# Reviewing a nanobody interface with ribosomal protein bS20

The target is bS20, a protein of the small ribosomal subunit, from the Bacteroidota/Chlorobiota group.

Target sequence: MPQHVSAEKRVRQTARRRARNRFNKVMMRNALKAVNTAATKDELAENIRQATRILDRLATKGLIHKNFAANRKSKMAHKLAAMAA

Starting nanobody: QVQLVESGGGPVEAGGSLRLSCAASGRTDNIYAIAWFRQAPGKEREFLSVLSKKKGRTSIADSVKGRFTMSRDPAKITVYLQMNGLKPEDTAVYYCAATFFNLEGNFEQPEGYFDWGQGTQVTVSS

A model of the two together, with the target as the first chain:
Amino acid sequence: MPQHVSAEKRVRQTARRRARNRFNKVMMRNALKAVNTAATKDELAENIRQATRILDRLATKGLIHKNFAANRKSKMAHKLAAMAA
Amino acid sequence: QVQLVESGGGPVEAGGSLRLSCAASGRTDNIYAIAWFRQAPGKEREFLSVLSKKKGRTSIADSVKGRFTMSRDPAKITVYLQMNGLKPEDTAVYYCAATFFNLEGNFEQPEGYFDWGQGTQVTVSS
């Protein structure tokens, strides 16, 4: 029964997509948290490099808007520039 | 950036033991966790073990539980994978990898690790 198989396949595909989305959001959330909680300029710079790698990956996959990624990168750059050594 | 260098691989007979080392250098104070993965020919990378630097906790994959143990030296710059009871199916390239943030229980996902070592070959003969 093709119609019943299609419905079951759609349910499984939706569940896998949601799981991937949750993992990607965990990565992004914690990368940005590490930037916000960095104690030194050197730690901040490294955490920004890692957060940038994740933002770029997610934007390329279409999981976040490129403008969101650009805005976050701009905010992080300003934070780094403003932080005392 | 963290540089990771694995060592301690080589040939070993079935039933034997090896201890792999992962030496970290560079910005190591920012590491959240270091994990061991392996990749057998024609297979995808397999998670083996992770040590959270900040919480001191370890986790190990069921497939190697009881045989493999992950540890850290007291200086906190080198981690080890002790492998006992080696079998031919343990033949693989073994990698260490580092992440800089909490993966919230997703530590087995290779996409969460951004700095990887070059790998060390382990070959277990029957």

The site is helical. It combines the target's hydrophobic F23, V26, M27, A31 and I54 with polar N30 and Q50 and several arginines, including R29, R53 and R57. The starting nanobody meets it mainly through CDR3, while CDR1 lies against the target's acidic D42 and E46. Numbering runs sequentially along each chain and follows no antibody scheme.

All structures, and all verdicts on whether an edit strengthens, weakens or maintains binding, are computed rather than measured. Each design is made from, and compared with, the best one so far, called the parent.

## CDR3 beside target M27

The first design makes the CDR3 edit L103→A, and predicted affinity falls. The leucine only grazes target V26 and M27, yet the alanine variant cannot be placed reliably on the target. Such light contact hardly explains the loss, so the leucine may also help shape the loop.

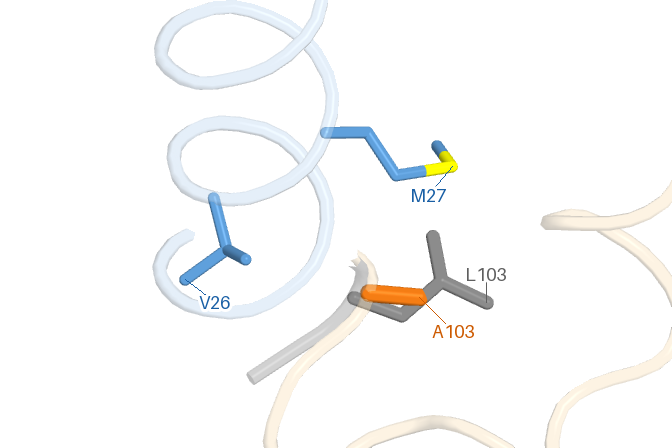
L103→A is overlaid on the parent's pose near target V26 and M27, with the old side chain gray, the new one orange and target residues blue. Each close-up shows one of several predicted models, with close polar atoms joined by dashes; the text counts only contacts that most of the models share.

With G112→S, further along CDR3, computed binding goes down. The glycine sits at the edge of contact with target F23 and M27, and the serine design has no dependable pose. Glycine permits backbone angles that other residues resist, which may matter here.

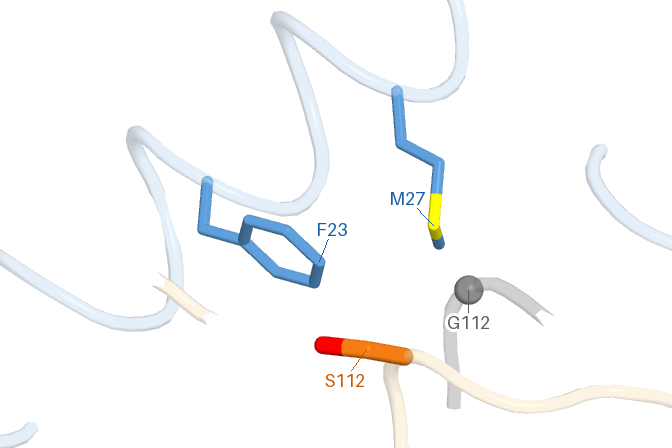
G112→S is shown with target F23 and M27.

G112→F is inferior to the parent by the score. A phenyl ring could in principle suit the nearby target F23 and M27, but no convincing complex emerges. Since both a small polar replacement and a large hydrophobic one lose, the position probably needs glycine's flexibility or its lack of bulk.

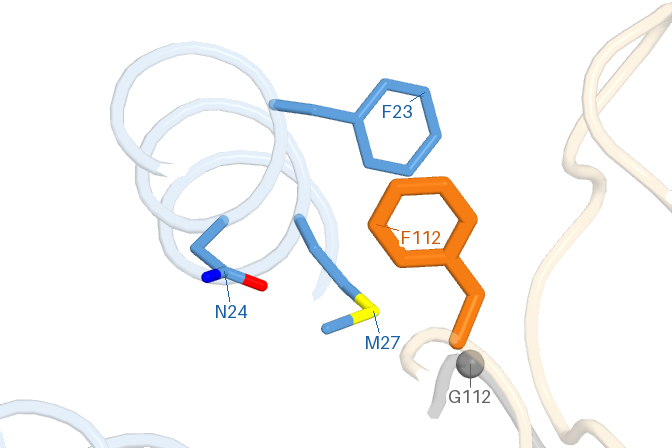
G112→F appears beside target F23, N24 and M27.

## The helix face from target F23 to N30

Pairing F100→Y with E104→Y in CDR3 lowers predicted affinity. In the parent, F100 rests on target Q50, while E104 lies against target V26, forms a salt bridge with R29 and hydrogen-bonds to the target's N30. The variant's placement is uncertain. Losing the charge pair is a plausible cause, but the two edits cannot be separated.

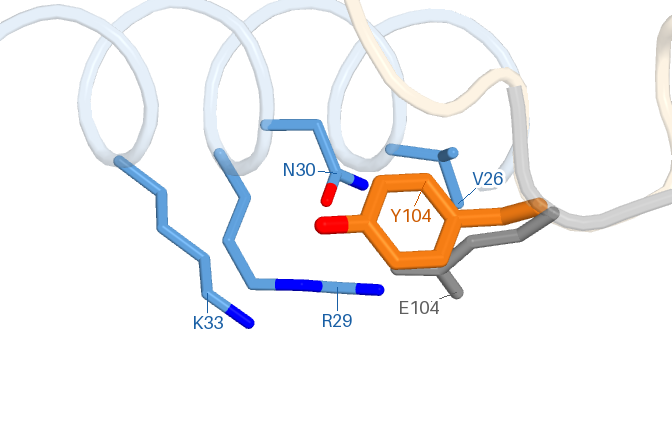
E104→Y is superimposed on the parent's pose, with target V26, R29, N30 and K33.

The CDR3 edit N106→R leaves computed binding about level. Arginine keeps the asparagine's contact with target F23, and binder L103 now reaches that ring too. The new positive charge, however, sits near target R22, and repulsion may offset any added packing. The parent is retained.

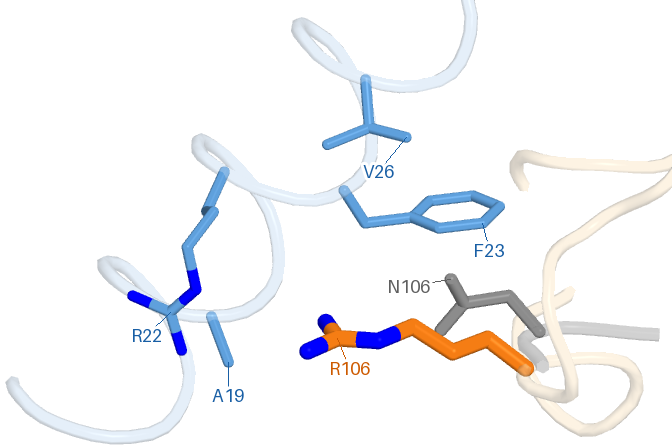
N106→R is drawn among target A19, R22, F23 and V26.

Reversing a charge with E104→K sends computed binding down. The glutamate's carboxylate pairs with target R29 and hydrogen-bonds to target N30, whereas lysine would bring a positive charge to the same arginine. That suggests a need for an acid here, although the variant yields no trustworthy structure to confirm it.

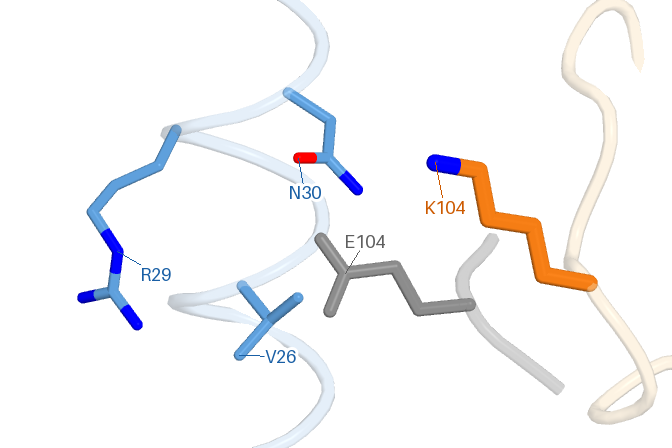
E104→K is shown against target V26, R29 and N30.

With Q109→R in CDR3, predicted affinity rises, and this design becomes the parent. Both side chains lie against target F23, and binder L103 gains contact with the same ring. Arginine's long chain and flat guanidinium group suit an aromatic surface, which may explain the gain. The L103 contact alone is a weaker explanation, since it also appears with N106→R.

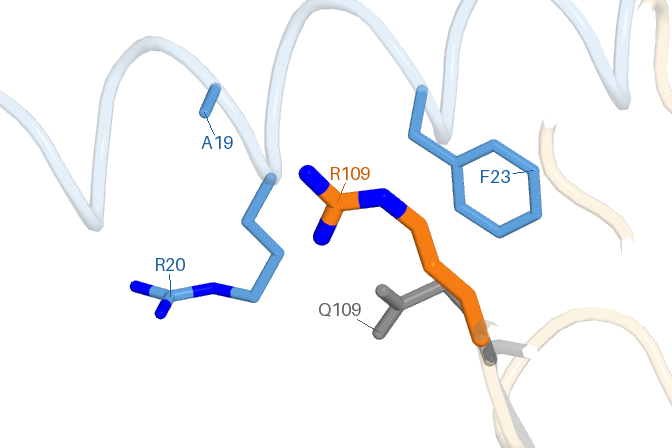
Q109→R appears with target A19, R20 and F23.

L103→P, made on the new parent, is inferior by the score. Proline still touches target F23, but the surrounding loop rearranges. Binder F101 trades target Q50 for M27, N102 loses its backbone hydrogen bond to target N30, and E104 leaves target V26. New contacts from binder E111 to target F23 and from the Y113 backbone to target R57 do not make up the difference. Proline's constrained backbone probably distorts this stretch.

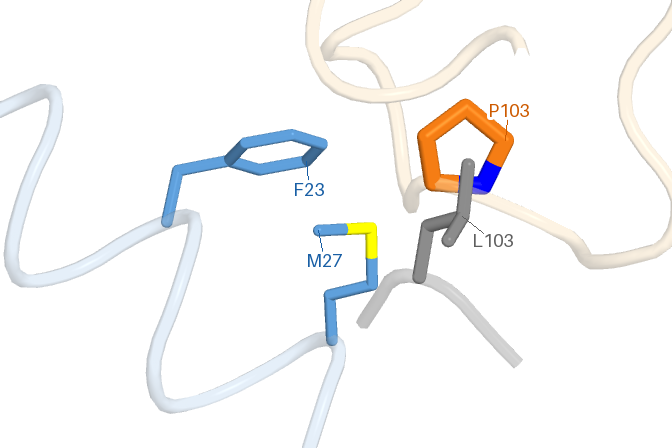
L103→P is drawn beside target F23 and M27.

When E104→T and R109→Y are made together, predicted affinity falls. Tyrosine preserves the contact with target F23, but threonine holds none of the glutamate's contacts with target V26, R29 and N30. Binder F101 and N102 also let go of target N30, although E111 gains a salt bridge to target R20. The weakened network around target N30 is a likely cause, with the tyrosine's share unknown.

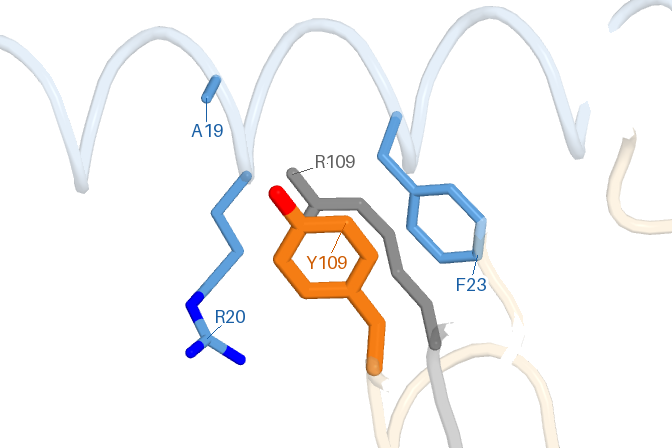
R109→Y is shown near target A19, R20 and F23.

## Target F23 and the helix bearing R53 and R57

The design carrying N106→S and D115→L is inferior to its parent by the score. Serine stays against target F23. At the end of CDR3, D115 only brushes target Q50 and R53 in this parent, and leucine finds no lasting partner. Binder R27 gains a salt bridge to target D42 and E111 reaches target F23, while L103 slips off that ring and F114 leaves target M27. Removing an acid near target R53 may be costly, but neither edit is tested alone.

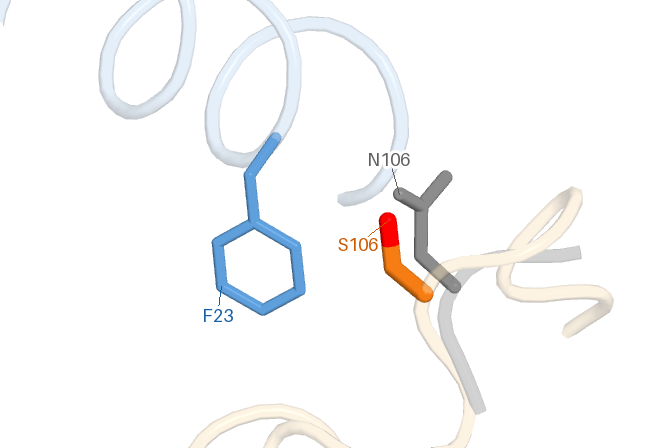
N106→S is drawn with target F23.

Combining E104→D with N106→Y makes little difference to predicted affinity, and neither edit is carried forward. Aspartate, though shorter, reproduces the glutamate's contacts with target V26, R29 and N30, consistent with charge mattering more than length. Tyrosine spans target F23 and V26, while binder E111 comes onto F23 and L103 leaves it.

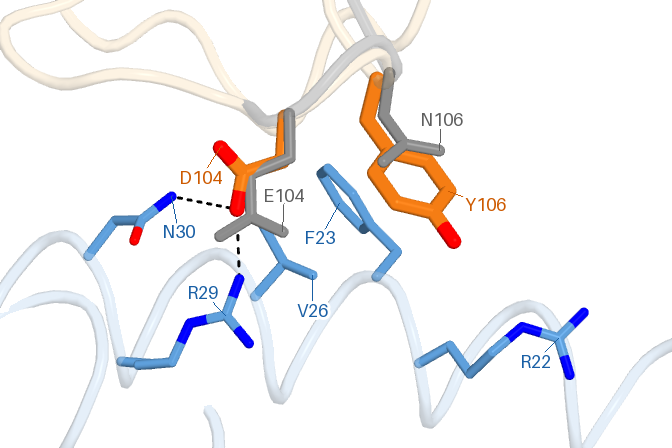
E104→D and N106→Y appear with target R22, F23, V26, R29 and N30.

After K55→D in CDR2 and E111→D in CDR3, computed binding goes up, and both edits pass into the parent. D111 keeps the backbone hydrogen bond to target R57 and adds packing against target F23, while binder F101 loses touch with target N30. Binder position 55 makes no persistent contact as either residue. The shorter acid at 111 may fit better, or a more negative nanobody may suit this basic target, and the design does not distinguish the two.

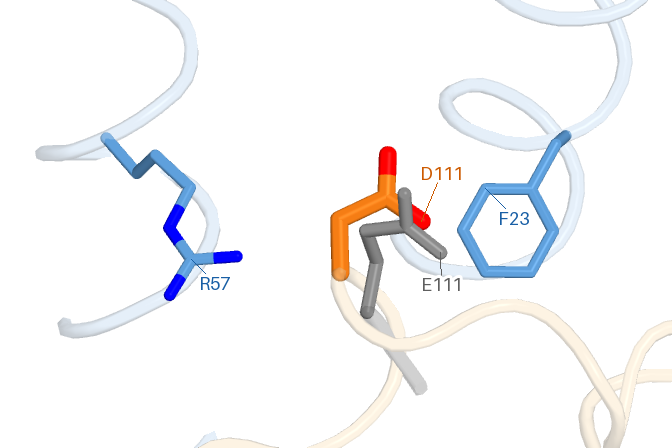
E111→D is shown with target F23 and R57.

D111→I together with F114→G leaves predicted affinity roughly unchanged. In the parent, F114 of CDR3 lies across target M27, R53, I54 and R57. The variant docks differently: I111 meets target F23, M27 and A31 and bonds through its backbone to target N30, while the G114 backbone bonds to target K33. The tie therefore says little about either edit in the original pose, and the parent stays.

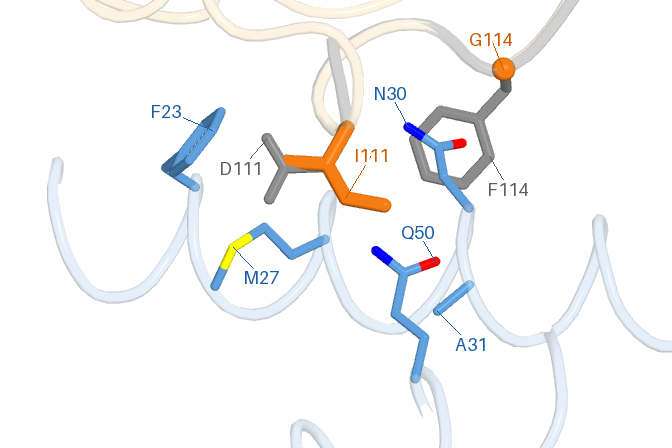
D111→I and F114→G are shown with the parent overlaid on the new pose, beside target F23, M27, N30, A31 and Q50.

## Around target V26

With E104→Y and G112→S combined, computed binding drops steeply. The edits remove both the acid that pairs with target R29 and the glycine next to target F23 and M27, and no reliable complex results. G112→S already loses by itself on an earlier parent, and every design lacking an acid at 104 has also lost, so both may contribute.

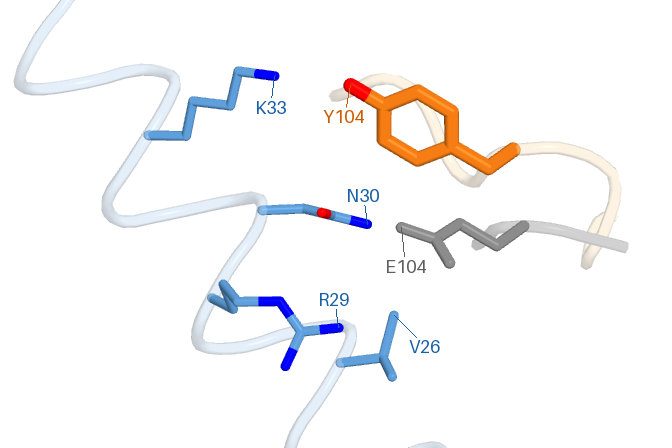
E104→Y is drawn near target V26, R29, N30 and K33.

N106→F is about equal to the parent by the score and is not kept. The ring extends the asparagine's contact with target F23 to R22 and V26. Binder F101 regains target N30, but L103 comes off target F23, as it does in the design with tyrosine at 106. An aromatic residue here may simply exchange one patch of packing for another.

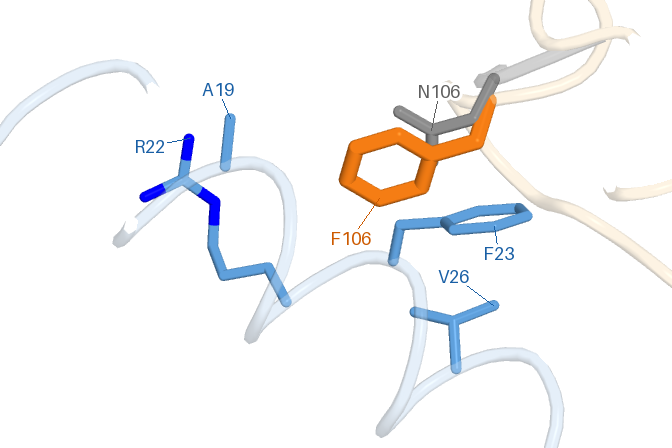
N106→F appears among target A19, R22, F23 and V26.

L103→P is made again on the current parent, and predicted affinity falls sharply. Leucine here touches target F23 and M27, whereas proline keeps only F23. Binder F101 shifts from target A31 and Q50 toward M27, and F100 picks up target I54. Both proline designs disturb F101, suggesting that position 103 helps hold that ring in place.

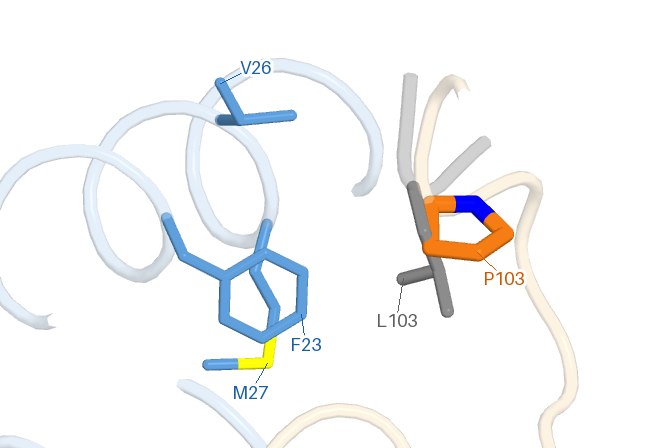
L103→P is shown beside target F23, V26 and M27.

## The hydrophobic surfaces at target I54 and F23

F114→L is superior by the score and joins the parent. Leucine retains the backbone hydrogen bond to target R53 and the packing against R53 and I54, while giving up the phenylalanine's contacts with target M27 and R57. The contacts alone do not explain the gain, though a smaller side chain may settle here with less strain.

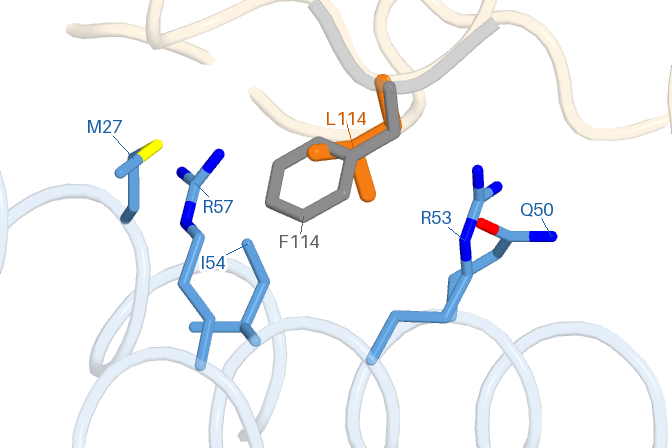
F114→L is drawn with target M27, Q50, R53, I54 and R57.

The CDR3 edit F101→D brings a large fall in computed binding. Phenylalanine nestles among target N30, A31, Q50 and I54, bridging the helices, while aspartate scarcely reaches target N30. Binder N102 loses its bond to that residue, and in CDR1, R27 parts from target R49 and the binder's own N30 from target N47. Binder D111 finds new partners in target N24 and K61. A short, charged side chain is probably a poor match for this partly hydrophobic spot.

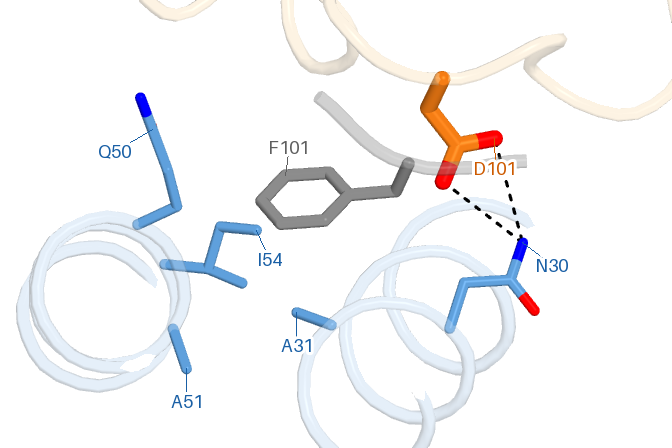
F101→D appears with target N30, A31, Q50, A51 and I54.

R109→V is far inferior to the parent by the score. Both residues touch target F23, so the contacts offer no clear reason. Short, branched valine cannot make a cation–π interaction or cover a ring as arginine can, an interpretation that also fits arginine's advantage over glutamine.

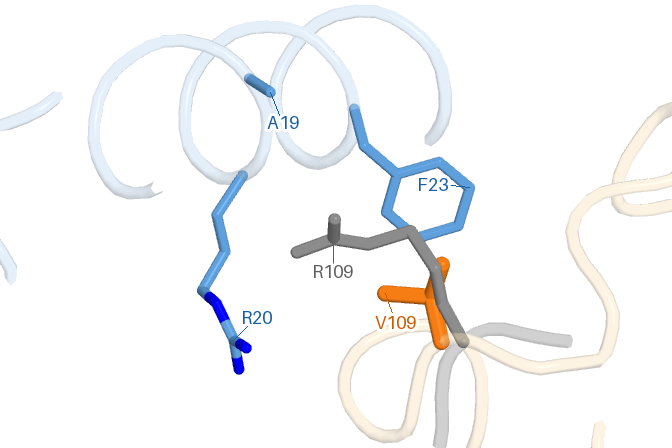
R109→V is shown beside target A19, R20 and F23.

## The interface as a whole

The best design overall carries K55→D, Q109→R, E111→D and F114→L. Its predicted affinity is far above that of the starting nanobody, and its interface is modelled with moderate confidence.

Final sequence: QVQLVESGGGPVEAGGSLRLSCAASGRTDNIYAIAWFRQAPGKEREFLSVLSKKDGRTSIADSVKGRFTMSRDPAKITVYLQMNGLKPEDTAVYYCAATFFNLEGNFERPDGYLDWGQGTQVTVSS

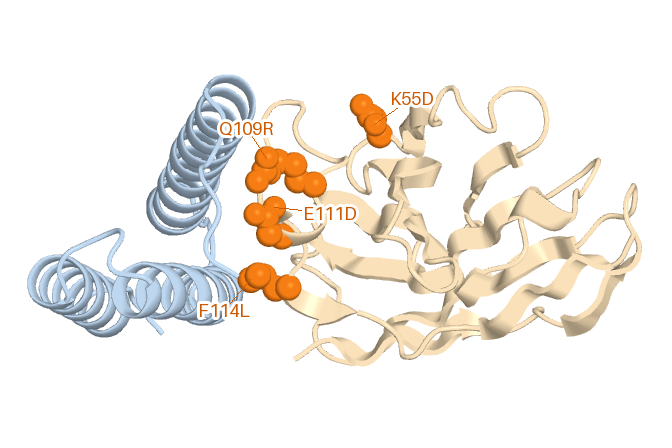
The final complex shows the target in pale blue and the binder in pale orange, with side chains that differ from the start as orange spheres.

The predictions favor a CDR3 that spans the target's helices. They favor phenylalanine at binder position 101, against target A31 and I54, and an acid at 104, facing target R29 and N30. At 109 they prefer arginine on target F23, and at 114 leucine over phenylalanine against target R53 and I54. Aspartates at binder positions 55 and 111 are supported only as a pair. Binder F100 on target Q50 and D115 opposite target R53 are reasonable to keep, though neither is edited alone.

Binder position 106 tolerates arginine or an aromatic ring without predicted gain. The changes to avoid are alanine or proline in place of L103, a side chain at G112, loss of the acid at 104, aspartate at 101 and valine at 109. Above all, the predictions favor keeping the loop from F101 to E104 seated, since contacts gained elsewhere do not compensate in the designs that dislodge it.